User: This site on 4'-phosphopantetheinyl transferase from Antricoccus suffuscus poses a mixed problem. Basic and acidic side chains sit close to greasy strand residues, so a binder has to pair charges and bury apolar surface at the same time. I have a nanobody to start from.
Target (possibly one domain of the protein): MVDAERLPGSGRVISYAMGLRGHTNALIAAALAIPQSSICIGKRCATCGSTDHGKPYLVNAPGQAISIAHAGDWTVVASYAGPSLGIDLESTDHPMLEPSDLLTVSEARRVGELPAVDRSDALRRLWVRKEAVVKATGTGLAVPLASIALEQYDERHYLASGRLLERPMRVIDVPMGTEFDCAVAIPADQGFERVEGRIASPPPPGRSYDGSG
Starting nanobody: QVQLVESGGGLVQAGGSLRLSCAASRRISSDYAMAWFRQAPGKEREFVAKIGVGSGTTTYGDSVKGRFTISRDKGKNTVYLQMDSLKPEDTAVYYCAALDEFYDDTGEYDVDYWGQGTQVTVSS

This is the structural model for those sequences.
Amino acid sequence: MVDAERLPGSGRVISYAMGLRGHTNALIAAALAIPQSSICIGKRCATCGSTDHGKPYLVNAPGQAISIAHAGDWTVVASYAGPSLGIDLESTDHPMLEPSDLLTVSEARRVGELPAVDRSDALRRLWVRKEAVVKATGTGLAVPLASIALEQYDERHYLASGRLLERPMRVIDVPMGTEFDCAVAIPADQGFERVEGRIASPPPPGRSYDGSG
Amino acid sequence: QVQLVESGGGLVQAGGSLRLSCAASRRISSDYAMAWFRQAPGKEREFVAKIGVGSGTTTYGDSVKGRFTISRDKGKNTVYLQMDSLKPEDTAVYYCAALDEFYDDTGEYDVDYWGQGTQVTVSS
Repeated sequence: MVDAERLPGSGRVISYAMGLRGHTNALIAAALAIPQSSICIGKRCATCGSTDHGKPYLVNAPGQAISIAHAGDWTVVASYAGPSLGIDLESTDHPMLEPSDLLTVSEARRVGELPAVDRSDALRRLWVRKEAVVKATGTGLAVPLASIALEQYDERHYLASGRLLERPMRVIDVPMGTEFDCAVAIPADQGFERVEGRIASPPPPGRSYDGSG
Repeated sequence: QVQLVESGGGLVQAGGSLRLSCAASRRISSDYAMAWFRQAPGKEREFVAKIGVGSGTTTYGDSVKGRFTISRDKGKNTVYLQMDSLKPEDTAVYYCAALDEFYDDTGEYDVDYWGQGTQVTVSS
């Protein structure tokens, strides 16, 4: 595994902002540390080239990749100065049923060997990591999760590979306490210094928040 | 590309129940919500219900709240609409849709994929 400190952009920060649903532009602004009024979103489909659907990007900051995920009442946005990024978030409050195309053959065997009480957590973590990878590709609905193999190389880091991926992806588990599993993915040829984030809150009741500080 | 195929429509008496299904030909990304819309003759297509693929959060149109339930089976790429206490006003073609949920704070939706529709007819 190539050391992230020796890759292009090794000093970059992968930033995230998490808050209640309904505040997506404020979360984007917080993750990028830019005024909310500067946010302009375009779309481009990696499969067909259409601008009517596909992965969102920032028109006014084309060197900043963004991704968004929702779980329950919460939204998380992630960004970094690189070509692509995916984030996924899943609540631990619900058992994860085995999706029909989540697991490689070897993963299915390993999960099947776990005690039944541990299988839901294992499935949710695999889902979150692989979904972040798919979102980073910008292919929308196309890549089967079972075609993606994860190889752990550090406590919270994985290499994702598969013949349907244009390039290997680096996956980083993002600590979110006991209530969520969260992962981000970037191309494996991109460096970063750290993942950091903040929780953005709505303003107190009876007060208007105009986006200042 | 994704194909969405609805089933379970038909004729039912007022007060009855139906369960619609929508099968997606491939996995749906957590960036989407799966939704049901309906269109009665001579009317505009109206939102019925949605469920976030990643979030699991459900939203209902005012005219169906409390009577309809949307649910999802992640493992089978299938979305369901349980319709109870049906009224003649529920008569419509029901469409399954995949919606981009990037901006969920405006209440607007941007439908990327539509199904072909299934007819529901509620007799009085």
What should I keep in mind before changing it?

Expert: The target offers Arg21, Lys43 and Lys135 as positive charges, Glu131 as a negative one, and Ile41, Pro56 and Ile68 as an apolar patch, with His70 close by. Binder numbering here simply runs along the chain. Structures and verdicts alike are computed, not measured: whether a substitution helps, hurts or does nothing was judged by calculation. The starting design has no dependable modelled pose, so its contacts can't be named.

User: Begin in CDR3, the third binding loop. How would you describe the impact of Asp110 to Phe on binding? The old contacts are unknown.

Expert: Negative, most likely, against the starting design, which remains the current lead. Phe110 has no reliable pose either. It trades a charge for an aromatic ring, but no contacts are available to explain the result.

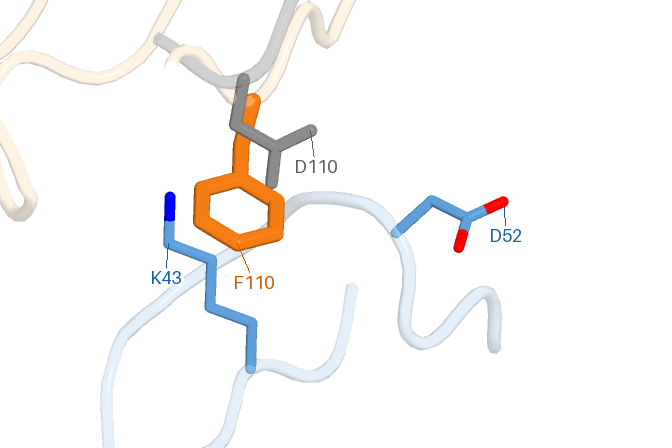
Asp110 to Phe, with the old side chain in gray, the new one in orange, and target residues Lys43 and Asp52 in blue. Dashes in these pictures mark polar contacts in a single prediction; a bond that most other predictions lack is treated as absent in the text.

User: Also in CDR3, Asp105 to Lys reverses a charge, again with no known starting contacts. Is predicted binding increased, decreased or unchanged?

Expert: Decreased, by prediction, so the starting design stays in the lead. Lys105 has no trustworthy pose, and the cause stays open.

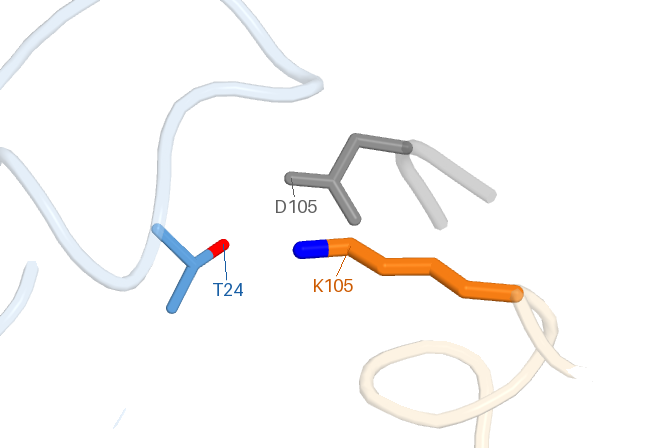
Asp105 to Lys near target residue Thr24, with the old binder laid onto the new pose.

User: Ser29 to Tyr, in CDR1, puts a large aromatic ring where a small hydroxyl was. The old contacts are unknown here too. Keep or toss, binding-wise?

Expert: Toss; predicted binding worsens, and the lead is unchanged. Tyr29 can't be placed with confidence, so the contacts give no reason.

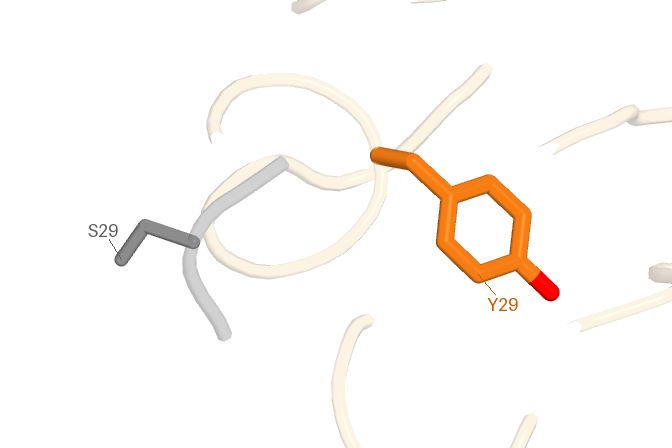
Ser29 to Tyr, with the old binder laid onto the new pose and no target residue close enough to be drawn.

User: Now a pair in CDR3, Asp100 to Trp with Asp110 to Phe, replacing two acids whose contacts are unknown. Does it make the association less stable?

Expert: No, the association is predicted to become more stable, and this design becomes the current lead. A dependable pose now appears. Trp100 lies against the target's Gly54, Lys55 and Pro56, and its side chain hydrogen-bonds to the backbone of Gly54. Phe110 rests on Ile41 and Pro56. Aromatic rings plausibly suit this apolar patch better than acids do. Phe110 alone was predicted to hurt the starting design, so the gain seems to need Trp100, though Trp100 has not been tried alone.

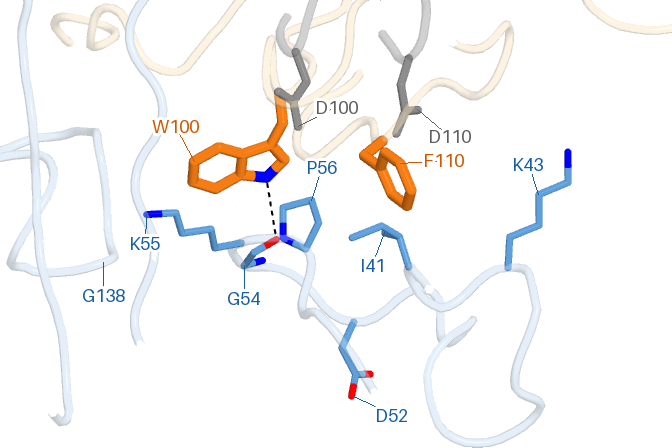
Asp100 to Trp and Asp110 to Phe, with target residues Ile41, Lys43, Asp52, Gly54, Lys55, Pro56 and Gly138.

User: Judge Trp100 to Phe in that lead. It gives up the hydrogen bond to Gly54 but keeps an aromatic ring. Does binding drop?

Expert: Yes, it is expected to drop, and Trp100 stays. Phe100 has no reliable pose. Phe is smaller and can't form a side-chain hydrogen bond, which may be why it is a poor substitute.

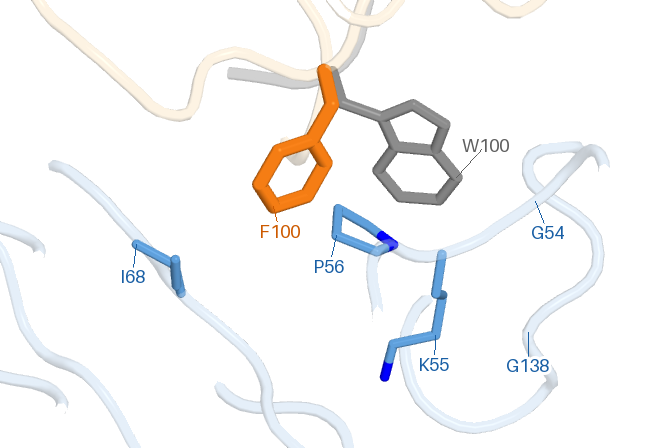
Trp100 to Phe, with target residues Gly54, Lys55, Pro56, Ile68 and Gly138.

User: Next, CDR2. Thr57 touches the target's Arg21. Verdict on Thr57 to Trp?

Expert: Beneficial, by prediction, and carried forward. Trp57 covers Arg21, His70, Gly72 and Asp73, and its side chain hydrogen-bonds to the backbone of Gly72. The binder's Ser30 also gains a backbone hydrogen bond to Glu131. In exchange, Glu101 and Asp104 lose salt bridges with Arg21, and Tyr103 leaves Thr24. The broad ring's extra contact probably outweighs those losses.

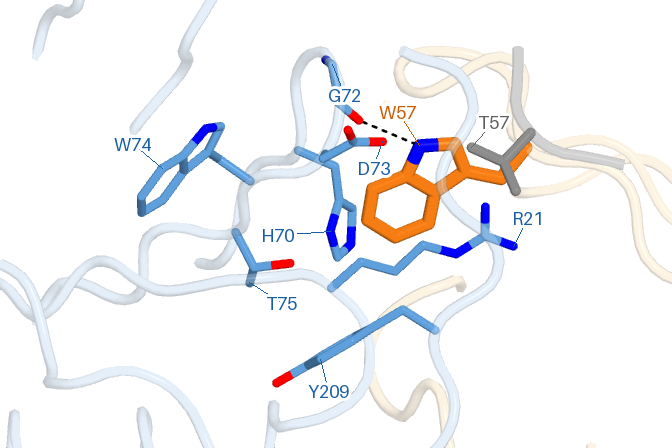
Thr57 to Trp, with target residues Arg21, His70, Gly72, Asp73, Trp74, Thr75 and Tyr209.

User: Val111, in CDR3, has only marginal contact with the target's Asp52 and His53. How would you describe the impact of Val111 to Ala?

Expert: Negligible, most likely, so the current lead stands. Ala111 still grazes His53. Tyr109 gains a backbone hydrogen bond to Lys43 and Tyr103 returns to Thr24, while Glu101 leaves His70. A side chain with so little contact probably has little to lose.

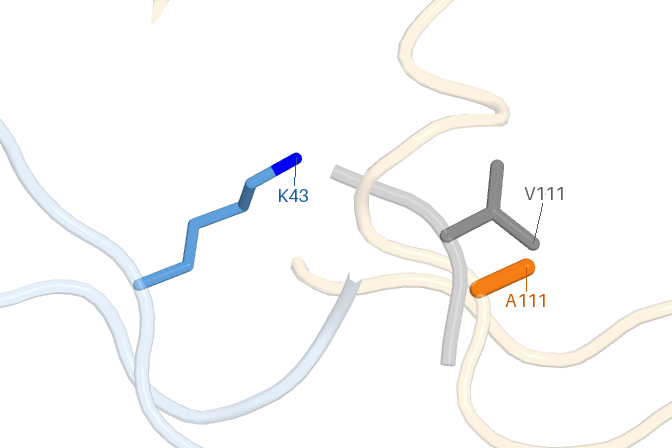
Val111 to Ala, with target residue Lys43.

User: Two at once: Asp31 to Ser in CDR1 and Asp104 to Gln in CDR3. Asp31 forms a salt bridge with the target's Lys135, while Asp104 only grazes Gly22 and Thr24. Is binding increased, decreased or unchanged?

Expert: Decreased, and by a wide margin in the prediction. Neither substitution is kept, and neither new residue can be placed reliably. Losing the negative charge facing Lys135 is a plausible cause, but this pair can't separate the two effects.

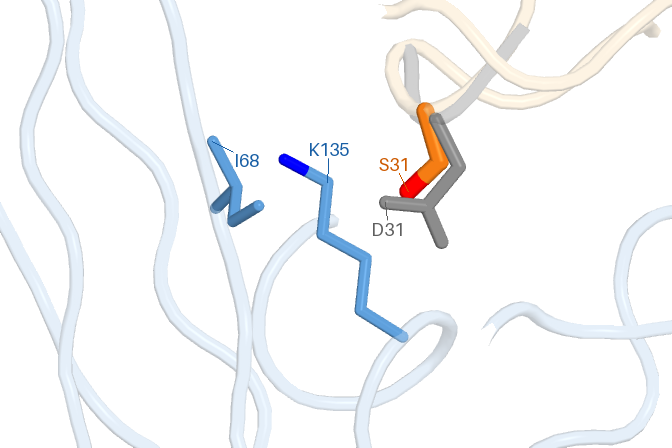
Asp31 to Ser, with target residues Ile68 and Lys135.

User: Another CDR3 pair: Glu101 to Asp with Asp104 to Gln. Glu101 packs on His70 and hydrogen-bonds to it through its backbone; Asp104 is still marginal. Keep or toss?

Expert: Keep both; predicted binding improves, and this is the new lead. Asp101 has no steady target contact, but Gln104 now packs on His70 and Phe102 takes up a backbone hydrogen bond to that histidine. Ser30 hydrogen-bonds to Lys135, and Trp100 reaches Gly140. The shorter acid may let the loop settle differently, but the credit belongs to the pair.

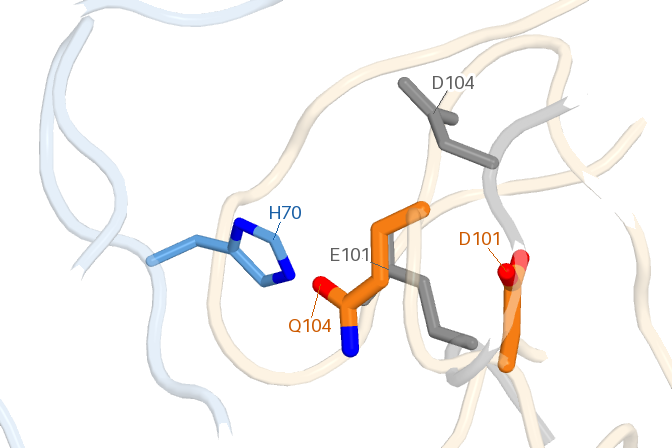
Glu101 to Asp and Asp104 to Gln at target residue His70, with the old binder laid onto the new pose.

User: Take Asp31 to Ser by itself in this lead, where Asp31 still pairs with Lys135. Does it make the association less stable?

Expert: Yes, much less stable by prediction, so Asp31 is retained. Ser31 has no dependable pose. With no second substitution to blame, the likeliest reason is the lost charge: serine is polar but can't form a salt bridge with lysine.

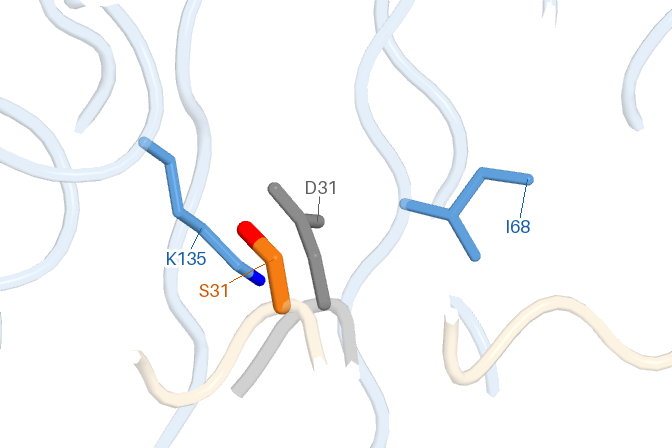
Asp31 to Ser on its own, with target residues Ile68 and Lys135.

User: Judge Gly54 to Asp in CDR2 together with Phe102 to Asn in CDR3. The binder's Gly54 just grazes His70, while Phe102 packs on Ile41, Pro56 and Ile68 and hydrogen-bonds to His70 through its backbone. Does binding drop?

Expert: Yes, it is predicted to drop steeply, and the lead keeps both original residues. Neither Asp54 nor Asn102 has a reliable pose. Putting a polar side chain in place of Phe102 against an apolar patch looks costly, but Asp54 may contribute too.

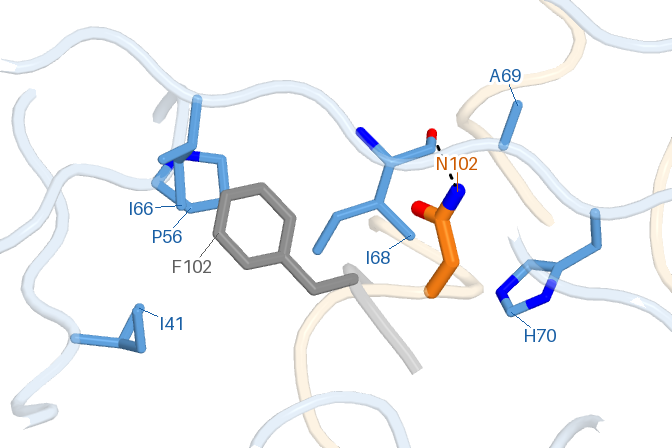
Phe102 to Asn, with target residues Ile41, Pro56, Ile66, Ile68, Ala69 and His70.

User: Trp57 now covers Arg21, His70 and Asp73 and hydrogen-bonds to the backbone of Gly72. Verdict on Trp57 to Thr?

Expert: Detrimental, by prediction, so Trp57 remains. Thr57 hydrogen-bonds to Arg21 and Ser29 gains a hydrogen bond to Glu131, but Tyr103 loses Ile41. The small side chain probably can't replace the surface that tryptophan covers.

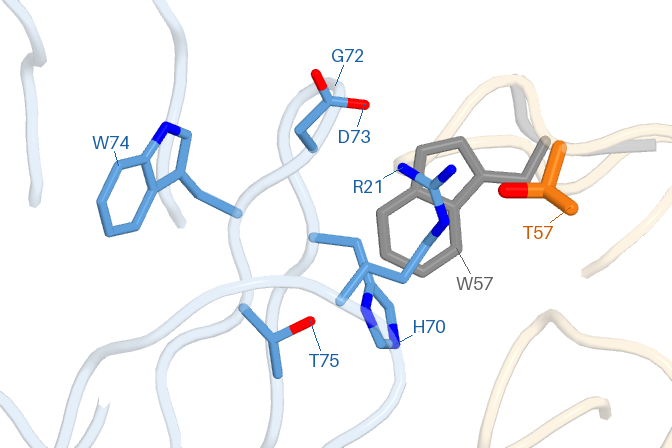
Trp57 to Thr, with target residues Arg21, His70, Gly72, Asp73, Trp74 and Thr75.

User: Tyr113, near the end of CDR3, packs on the target's Leu141. How would you describe the impact of Tyr113 to Val?

Expert: Positive, most likely, and Val113 joins the current lead. Val113 itself hardly meets Leu141, but the modelled pose shifts. Arg26 now hydrogen-bonds to the backbone of Leu141 and packs on Pro144, and Ser29 bonds to Glu131. Ser30 loses Lys135, and Trp100 leaves Lys55 and Pro56. The smaller side chain may make room for this rearrangement.

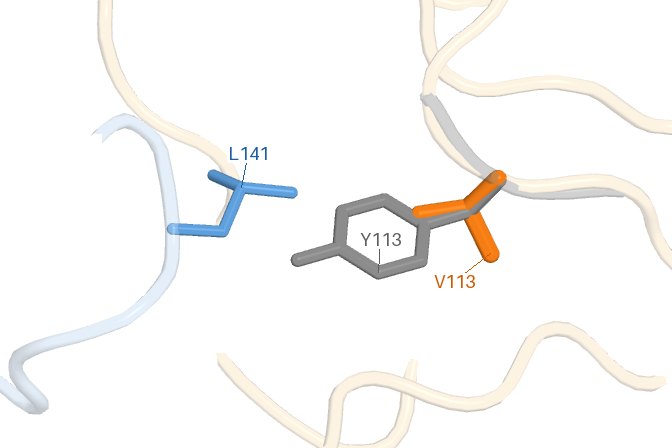
Tyr113 to Val at target residue Leu141, with the old binder laid onto the new pose.

User: In CDR2, Ser55 packs on His70. Does Ser55 to Asn leave binding increased, decreased or unchanged?

Expert: Decreased, by prediction, and Ser55 stays. Asn55 keeps His70 and adds a backbone hydrogen bond to Arg21, while the binder's Gly54 gains one to the target's Gly72. However, Trp57 loses both His70 and its bond to Gly72, and Asp105 loses its bond to the backbone of Gly22. The bulkier side chain may disturb its neighbors.

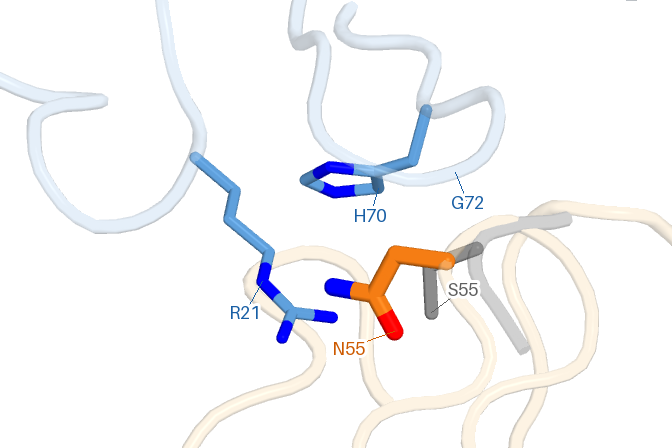
Ser55 to Asn, with target residues Arg21, His70 and Gly72.

User: Tyr32, in CDR1, packs on Gly140 and Leu141. Tyr32 to Pro: keep or toss?

Expert: Toss; predicted binding worsens greatly, and Tyr32 stays in the lead. Pro32 has no dependable pose. Proline lacks the aromatic ring that covered Gly140 and Leu141, and its rigidity may also disturb the loop.

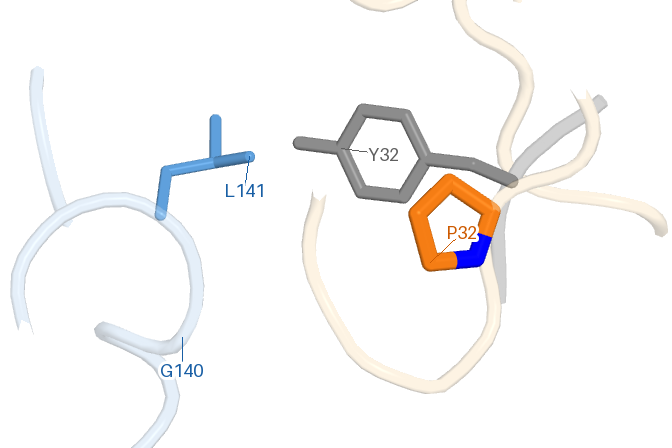
Tyr32 to Pro, with target residues Gly140 and Leu141.

User: Gln104 packs on His70. Does Gln104 to Leu make the association less stable?

Expert: Yes, far less stable by prediction, so Gln104 stays. Leu104 still packs on His70, but Ser30 loses its hydrogen bond to Glu131, Trp100 loses Cys45, and Tyr103 loses its backbone hydrogen bond to His70. Leucine's lack of polarity may matter, though these contacts don't fully explain so large a drop.

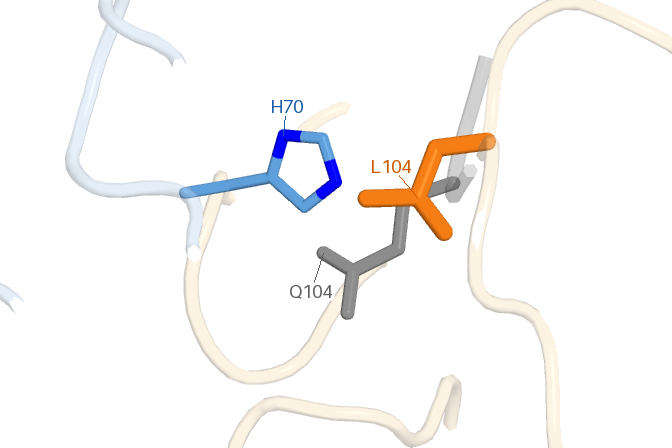
Gln104 to Leu, with target residue His70.

User: Which design is best overall, and what does this target want from a binder?

Expert: The best is the lead that took in Tyr113 to Val. It also carries Trp57, Trp100, Asp101, Gln104 and Phe110, and is predicted to bind far better than the starting design.
Best design: QVQLVESGGGLVQAGGSLRLSCAASRRISSDYAMAWFRQAPGKEREFVAKIGVGSGWTTYGDSVKGRFTISRDKGKNTVYLQMDSLKPEDTAVYYCAALWDFYQDTGEYFVDVWGQGTQVTVSS

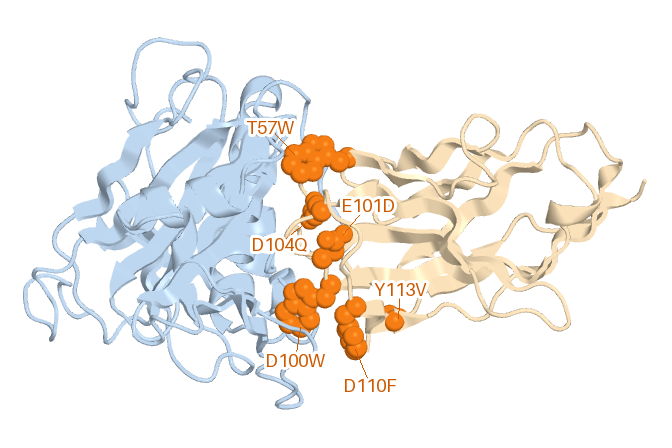
The whole complex, with the target in pale blue, the binder in pale orange, and the side chains that differ from the start as orange spheres.

The predictions favor an acid at position 31 to pair with Lys135; serine fails there even on its own. They favor tryptophan at 57, across Arg21 and His70, over threonine in both directions, and tryptophan at 100, beside Gly54, over phenylalanine. Tyr32 should keep its ring over Gly140 and Leu141, at least in preference to proline. Phe102 fills the patch of Ile41, Pro56 and Ile68, and a greasy aromatic looks right there, though its asparagine test was shared with Asp54.

Beside His70, the predictions favor small Ser55 over asparagine and polar Gln104 over leucine. Valine suits 113 better than tyrosine, while 111 tolerates valine or alanine. Phe110 is less certain: it was unfavorable alone, yet it is part of the pair that first gave a dependable pose. What to avoid is removing the charge facing Lys135, shrinking the tryptophans, or judging a substitution only by the contacts it makes itself, since several outcomes here came with shifts elsewhere in the interface.